# Substitutions in a nanobody designed against Prp

Our target is the ribosomal processing cysteine protease Prp, from unclassified Oscillospiraceae.

Target sequence: MIRATVYRRTADQSFKGLRILGHAGYEQYGKDIVCAGVSALVVNLVNAIEQLTDDPIVVQTDEAQGLIEFKFCRQAGHDATLLMQACIMGLEAIQQEHSDYIRLLFKEV

Starting nanobody, numbered sequentially along the chain: EVQLVESGGGVVQPGGSLRLSCVASRILPDDARMAWYRQTPGNQRDWLATIRNERKILYADSVKGRFTVSRDNAKNTVYLQMNSLRPEDTALYYCRDRRNGYWGQGTLVTVSS

Co-folded model of the target and the binder:
């Protein structure tokens, strides 16, 4: 199962980052399509923030754990917030169709 | 592929100053988003500053007022001027081209008495 965690600041609910952890490495039908969809959304999000906005982020990856994590170094601006919302919309759609393979969580930090 | 080479690191006493340089292997566009990071052993890289051009510069709160980023397009170089250095500024300092995700190899700064 893939765990997708969206981090928000307690004070104002602004996005602080996103963590994707785990492989859909269970021997179940549909695992490849969920992994590919999640990876495309998150990699695109990271690239879009880096290339289309001025907001600084720090990215961590670990292929063995299926880890992709990034954090905003400062409060995200309007454009990066919109990109986050678009990515979350896509992750919610994948979860709705494939609830056995992905769990989307929101955490205040 | 852009290669980035940092230099100018060294050992300084607290309160001292250093100027780091980052030379790119290809001409940087005038609006390239260049950034400085630092890393201590066992920790994630910390963002310090981003420069797109002389009018679009951002600093992390921890270094604002002490560090200044600048660029010289004629020399294809980005600089980090570090003043009022503290022992906690000891780290490996990296330059990054945000357009392509490239990193330099880093230059070591040690602040100790």
């Amino acid at each position: 199962m893939i765990r997708a965690t969206v981090y928000r600041r307690t004070a104002d609910q602004s996005f602080k980052g996103l963590r994707i952890l785990g492989h859909a490495g269970y021997e179940q039908y549909g695992k490849d399509i969920v992994c590919a969809g999640v990876s495309a959304l998150v990699v695109n999000l990271v690239n879009a923030i880096e290339q289309l906005t001025d907001d600084p982020i720090v990215v961590q990856t670990d292929e063995a754990q299926g880890l992709i994590e990034f954090k905003f170094c400062r409060q995200a601006g309007h454009d990066a917030t919109l990109l986050m919302q678009a990515c979350i919309m896509g992750l919610e759609a994948i979860q709705q169709e494939h609830s056995d393979y992905i769990r989307l969580l929101f955490k205040e930090v | 592929e852009v290669q980035l080479v940092e230099s100018g690191g060294g050992v300084v006493q607290p309160g001292g100053s250093l100027r780091l340089s980052c030379v790119a292997s290809r001409i940087l566009p005038d609006d390239a988003r260049m950034a400085w990071y630092r890393q201590t052993p066992g920790n994630q890289r910390d963002w310090l500053a981003t420069i797109r051009n002389e009018r679009k510069i951002l600093y992390a709160d921890s270094v604002k007022g002490r560090f200044t980023v600048s660029r010289d397009n004629a020399k294809n170089t980005v600089y980090l001027q570090m003043n009022s250095l503290r022992p906690e500024d000891t780290a490996l300092y990296y330059c990054r081209d945000r357009r392509n995700g490239y990193w330099g190899q880093g230059t070591l700064v040690t602040v100790s008495s």

Every structure and outcome you will meet here is a computational prediction, untested by experiment.

## Step 1: L58N

Variant L58N behaves as a severely compromised binder in the prediction. The binder's L58, in CDR2, only grazes the target's D54 and R74, yet with asparagine there the model cannot place the nanobody reliably. Such light contact hardly explains the loss, though the site may need a nonpolar side chain. We keep leucine.

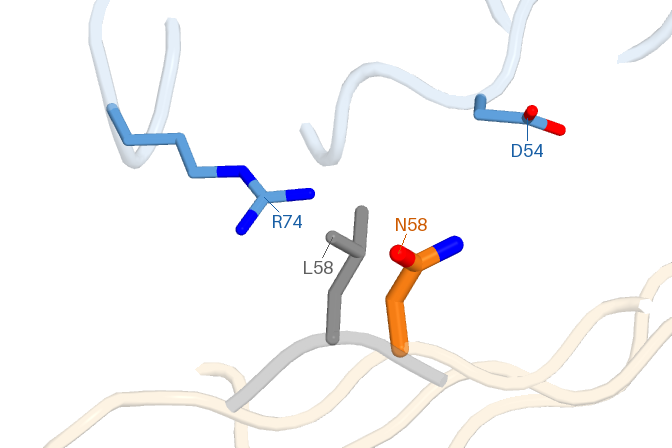
L58N beside target D54 and R74, with the old side chain in gray, the new one in orange and the target's residues in blue. Only one of the repeated predictions is pictured each time, with dashes for its possible hydrogen bonds; some don't hold up in repeat predictions, and the text doesn't count them.

## Step 2: R33I

The verdict on R33I is sharply reduced predicted binding. In CDR1, R33 hydrogen-bonds to the target's backbone at Q51 and T53, rests against T53 and forms a salt bridge with D54. Isoleucine has neither charge nor side-chain donors, which is probably why no convincing complex emerges. Arginine stays.

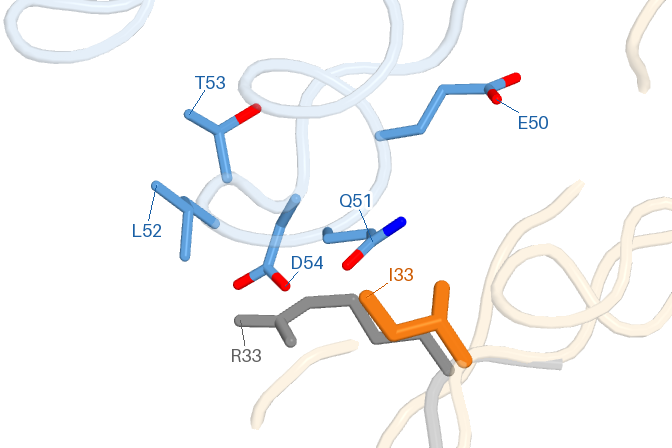
R33I, with the target's E50 through D54.

## Step 3: R96K

Make the substitution R96K, and the nanobody is predicted to bind more readily. This CDR3 position forms a salt bridge with E50, on a target helix, both before and after. The charge pairing survives, but the contacts don't tell us why lysine does better. K96 goes into the parent sequence, the best design so far, on which we build.

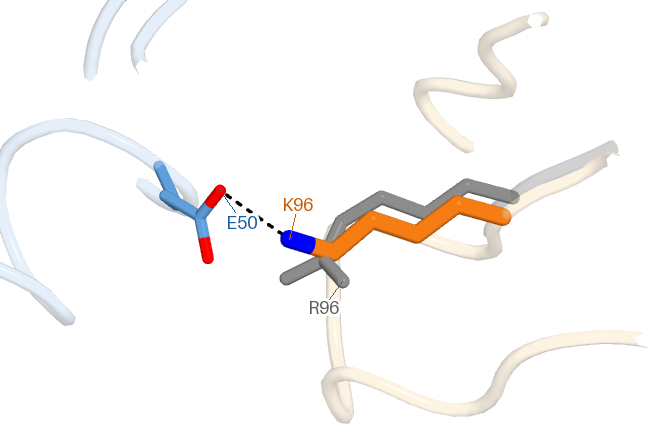
R96K and the target's E50.

## Step 4: R99Y

It would seem that R99Y leaves predicted affinity far lower. R99, also in CDR3, hydrogen-bonds to the target's Q51 through its own backbone. Tyrosine could in principle do the same, yet the binding mode becomes uncertain. Perhaps the ring is hard to accommodate here. We discard it.

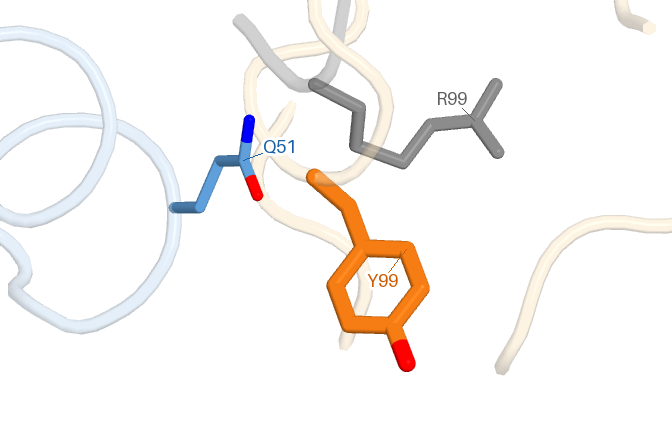
R99Y and the target's Q51.

## Step 5: R98W

R98W is worth a look, because it greatly impairs modelled binding. From CDR3, R98 hydrogen-bonds to the target's backbone at I49, E50, T53, D54 and D55, and leans on E50. Arginine's guanidinium group can donate in several directions at once. Tryptophan's rigid ring presumably cannot stand in for it, and we get no trustworthy complex.

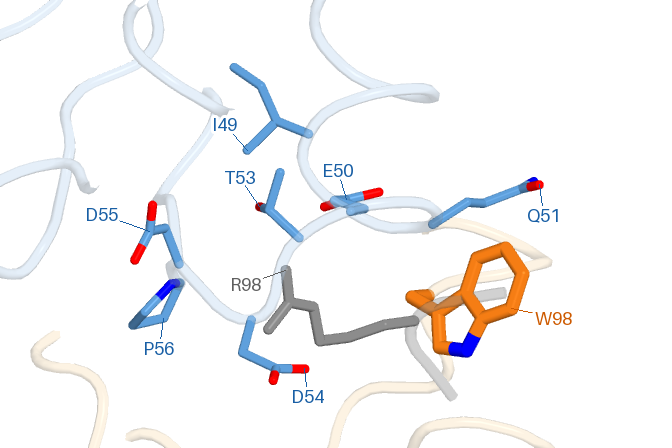
R98W, with target I49, E50, Q51 and T53 through P56.

## Step 6: R98N

Variant R98N is predicted to behave as a much poorer binder. Asparagine can donate hydrogen bonds, but it is short and neutral, and the model again fails to settle on a pose. It likely cannot span the target backbone that arginine reaches, where a helix gives way to a loop. We keep R98.

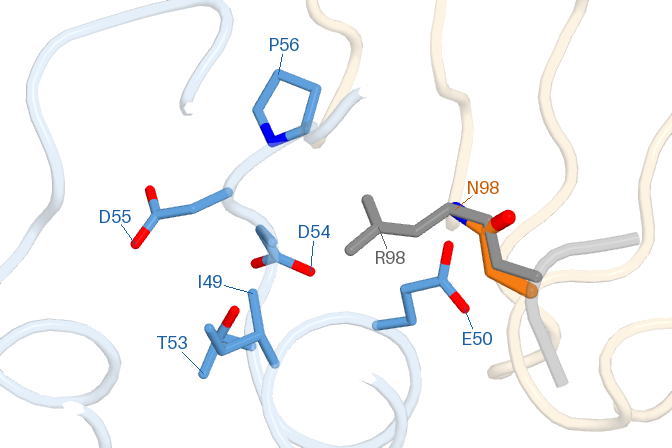
R98N, with target I49, E50 and T53 through P56.

## Step 7: R33L

For R33L, the computed verdict is reduced binding. Leucine lies against the target's D54, but the salt bridge and the hydrogen bonds to Q51 and T53 are gone. Elsewhere, the binder's R98 loses its bond to the D54 backbone, and its K64 comes near the target's R74, a like charge. Nonpolar contact appears to be a poor trade for polar bonding, so the parent sequence stands.

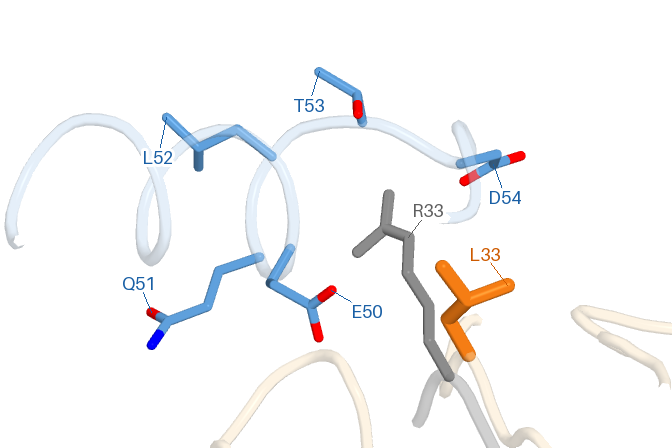
R33L, with the target's E50 through D54.

## Step 8: R98Y

Put in R98Y, and the nanobody is expected to bind far less readily. Arginine's hydrogen bonds to the target's backbone give way to a complex the model cannot pin down. Tyrosine has length and a hydroxyl, but apparently these are no substitute for a flexible, positively charged donor.

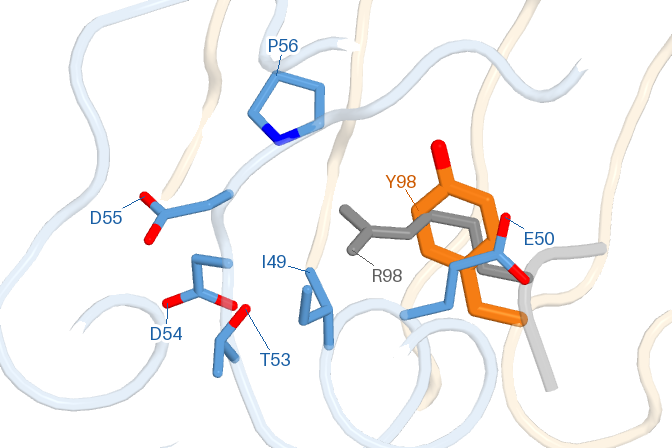
R98Y, with target I49, E50 and T53 through P56.

## Step 9: L58V

L58V, it would seem, lowers predicted affinity. In the current parent sequence, L58 sits against the target's D54, whereas valine sits against R74 instead. The penalty is milder than with asparagine, which suggests that nonpolar character helps and that leucine's extra reach matters too. Leucine remains.

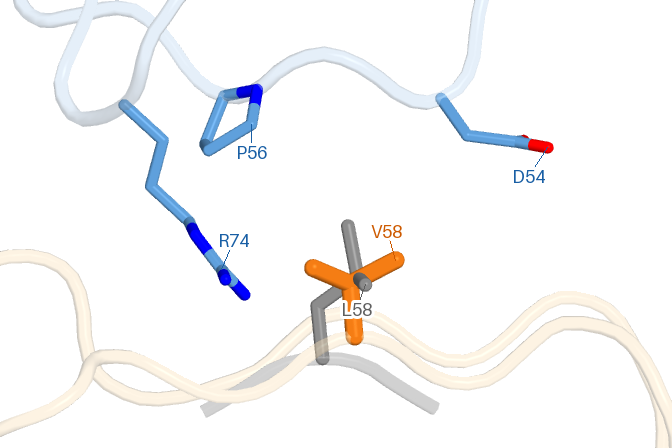
L58V, with target D54, P56 and R74.

## Step 10: R98H

R98H deserves a look, because it badly impairs predicted binding. Histidine is shorter than arginine and mostly uncharged at neutral pH. It probably cannot maintain the hydrogen bonds along the target's backbone, and no dependable pose is found. Again we keep arginine.

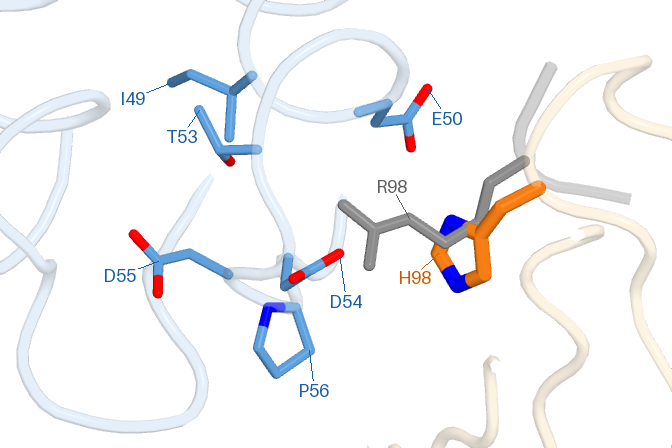
R98H, with target I49, E50 and T53 through P56.

## Step 11: R99T

Variant R99T behaves, in the model, about like the parent sequence. The backbone hydrogen bond to the target's Q51 fades to a glancing touch. Meanwhile the binder's D61 gains a salt bridge with the target's R74, and its K64 approaches that same positive charge. These shifts may offset each other. So arginine seems dispensable here, although tyrosine is not tolerated. With no gain, we retain R99.

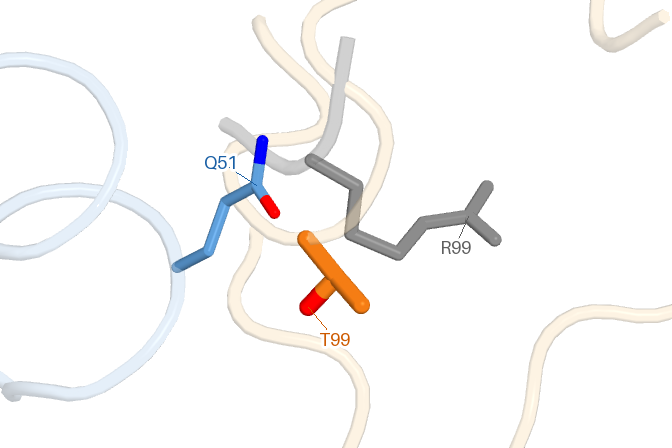
R99T and the target's Q51.

## Step 12: Y59R

The verdict on Y59R is essentially unchanged predicted binding. Tyrosine or arginine, this CDR2 residue merely brushes the target's R74. It is probably too peripheral for the added charge to matter, and we stay with tyrosine.

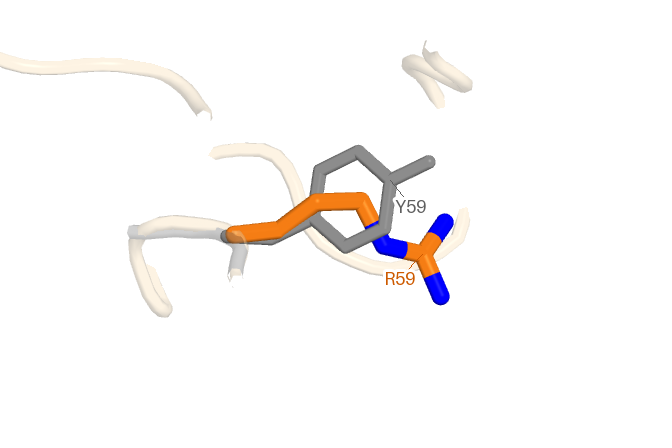
Y59R, with no target residue near enough to be drawn.

## Step 13: T50M

With T50M, the nanobody is predicted to bind more readily. The binder's T50, in CDR2, scarcely reaches the target's P56, while methionine settles against the target's D54. A longer, uncharged side chain plausibly fills space that threonine leaves open beside this loop. M50 joins K96 in the parent sequence.

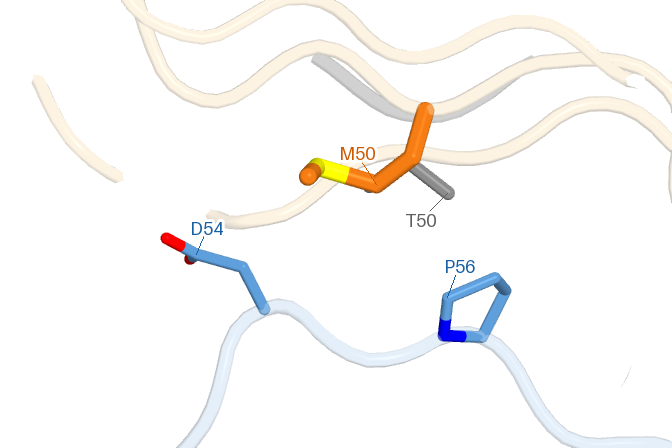
T50M, with target D54 and P56.

## Step 14: R98K

It would seem that R98K leaves computed affinity lower. Lysine still leans on the target's E50 and bonds to the backbone of D55, but it gives up the bonds to I49, E50, T53 and D54, along with the packing against D54. Notice that the complex holds together this time. Charge and length appear to do part of the job, and the guanidinium group the rest. R98 stays.

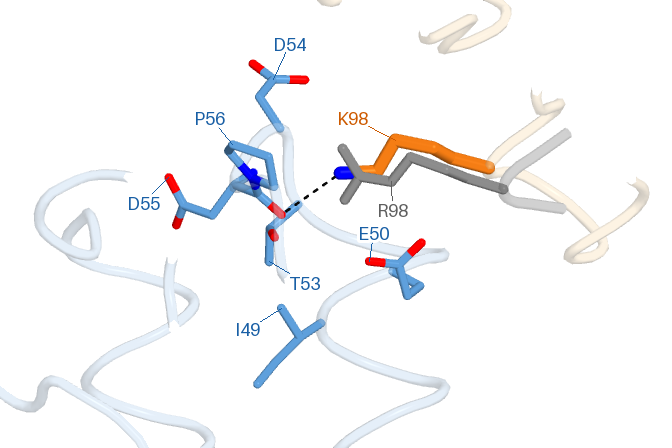
R98K, with target I49, E50 and T53 through P56.

## Step 15: R33I

R33I is worth another look, now alongside K96 and M50, because it strongly impairs predicted binding. Isoleucine only skims the target's E50, T53 and D54, with none of arginine's hydrogen bonds or its salt bridge. The binder's R98 also stops packing against D54. The newer substitutions do not rescue isoleucine, so we keep arginine.

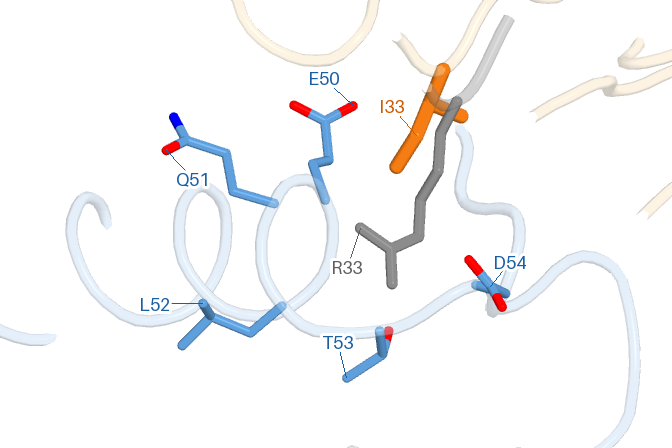
R33I, with the target's E50 through D54.

## Step 16: M50Y

Variant M50Y behaves as an improved binder in the prediction. Tyrosine keeps methionine's packing against the target's D54 and adds a hydrogen bond to it, a likely source of the gain, since a hydroxyl is a good partner for aspartate.

The neighbors adjust too. The binder's R33 now presses on Q51 and L52 in place of D54, and its L58 meets R74. R98 loses its packing and backbone bond at D54. We carry Y50 forward.

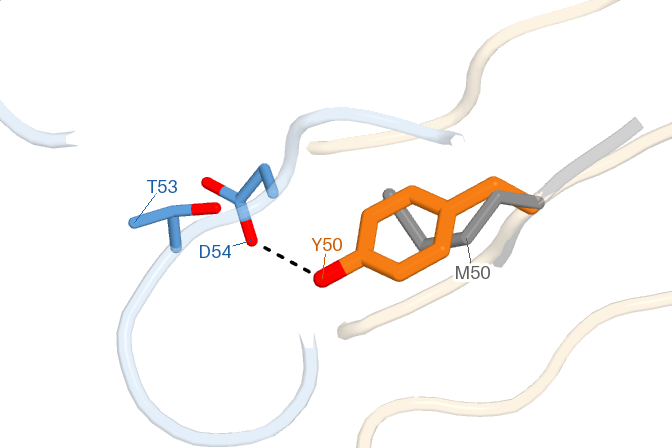
M50Y, with target T53 and D54.

## Step 17: Y50E

The modelled verdict on Y50E is greatly reduced binding. Where tyrosine packs against and hydrogen-bonds to the target's D54, glutamate would bring one negative charge up to another. Repulsion is a reasonable explanation for why the model finds no reliable arrangement. Tyrosine stays.

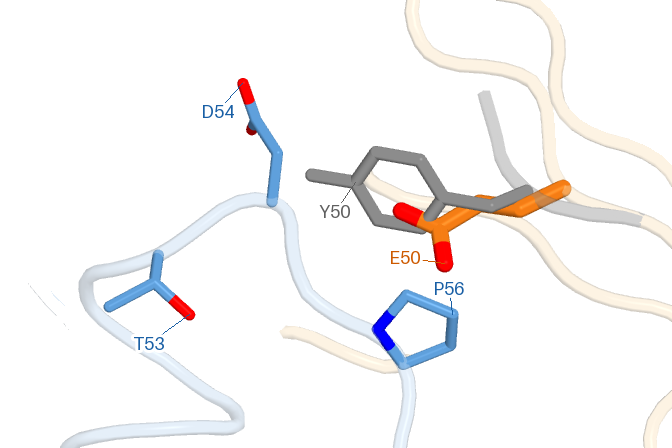
Y50E, with target T53, D54 and P56.

## Step 18: R33K

Introduce R33K, and the nanobody is expected to bind about as before. Lysine keeps the bond to the target's Q51 backbone and rests on Q51 and T53. It loses the T53 hydrogen bond, the L52 contact and the D54 salt bridge. With Y50 present, then, that bridge appears optional. What lysine shares with arginine, and leucine and isoleucine lack, is a long, positive donor. The parent sequence keeps R33.

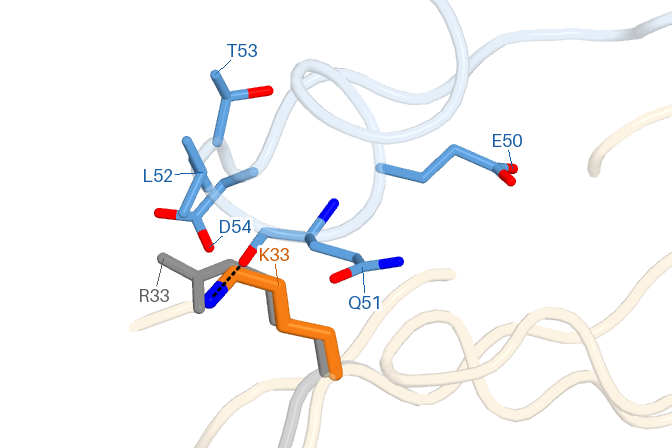
R33K, with the target's E50 through D54.

## Step 19: Y50R

Y50R would seem to leave predicted affinity far lower. You might expect arginine to pair with the target's D54, but replacing tyrosine's packing and hydrogen bond leaves no credible pose. The binder's R33 and R52 already pair with D54, so another positive charge may crowd them. With both charges faring badly, this position appears to prefer a neutral residue.

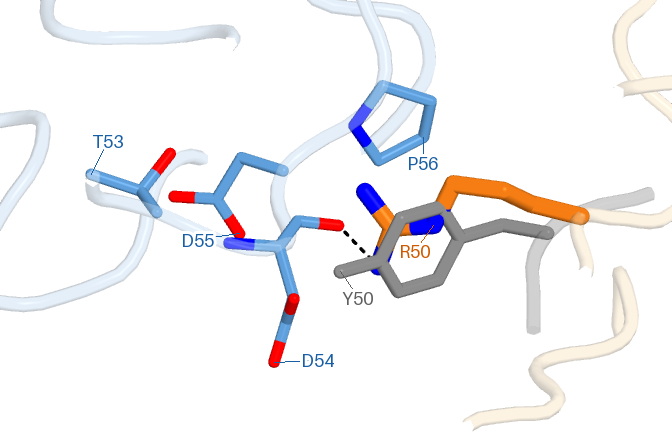
Y50R, with the target's T53 through P56.

## What the predictions favor

The best design overall carries R96K and T50Y, the latter reached by way of methionine. It is predicted to bind far better than the starting nanobody, and its interface is modelled with confidence.

Final sequence: EVQLVESGGGVVQPGGSLRLSCVASRILPDDARMAWYRQTPGNQRDWLAYIRNERKILYADSVKGRFTVSRDNAKNTVYLQMNSLRPEDTALYYCKDRRNGYWGQGTLVTVSS

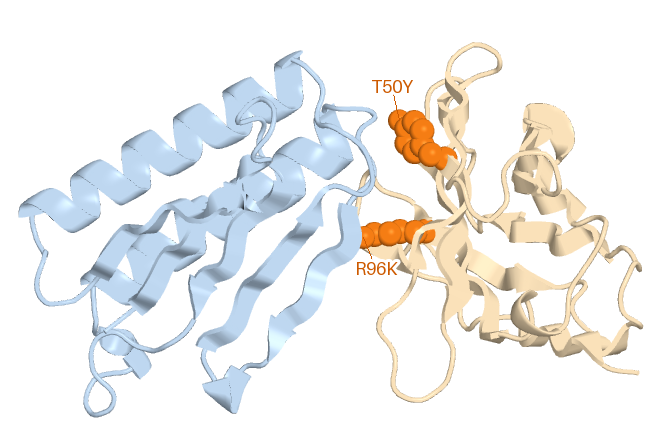
The final complex, with the target in pale blue, the binder in pale orange and the side chains that differ from the start as orange spheres.

So what does Prp want from a binder? The predictions center on the target's I49 through D55, a helix end and loop offering exposed backbone and acidic side chains. They favor arginine at binder position 98 to bond with that backbone, and even lysine falls short. Position 33 takes arginine or lysine, and at 96 lysine is preferred opposite the target's E50.

Beside the target's D54, they favor a large, neutral residue at binder position 50, with hydrogen-bonding tyrosine the best of those tried. At 58 they favor leucine.

Other binder contacts go untested here. R52 and K56 also meet D54, while in the framework Y37 bonds to the target's I57 backbone, Q44 bonds to Q60, and W47 lies against P56, C73 and R74.

Position 59 accepts arginine and 99 accepts threonine, without predicted gain. The models argue against rings or short side chains at 98, aliphatic residues at 33, either charge at 50, asparagine or valine at 58, and tyrosine at 99.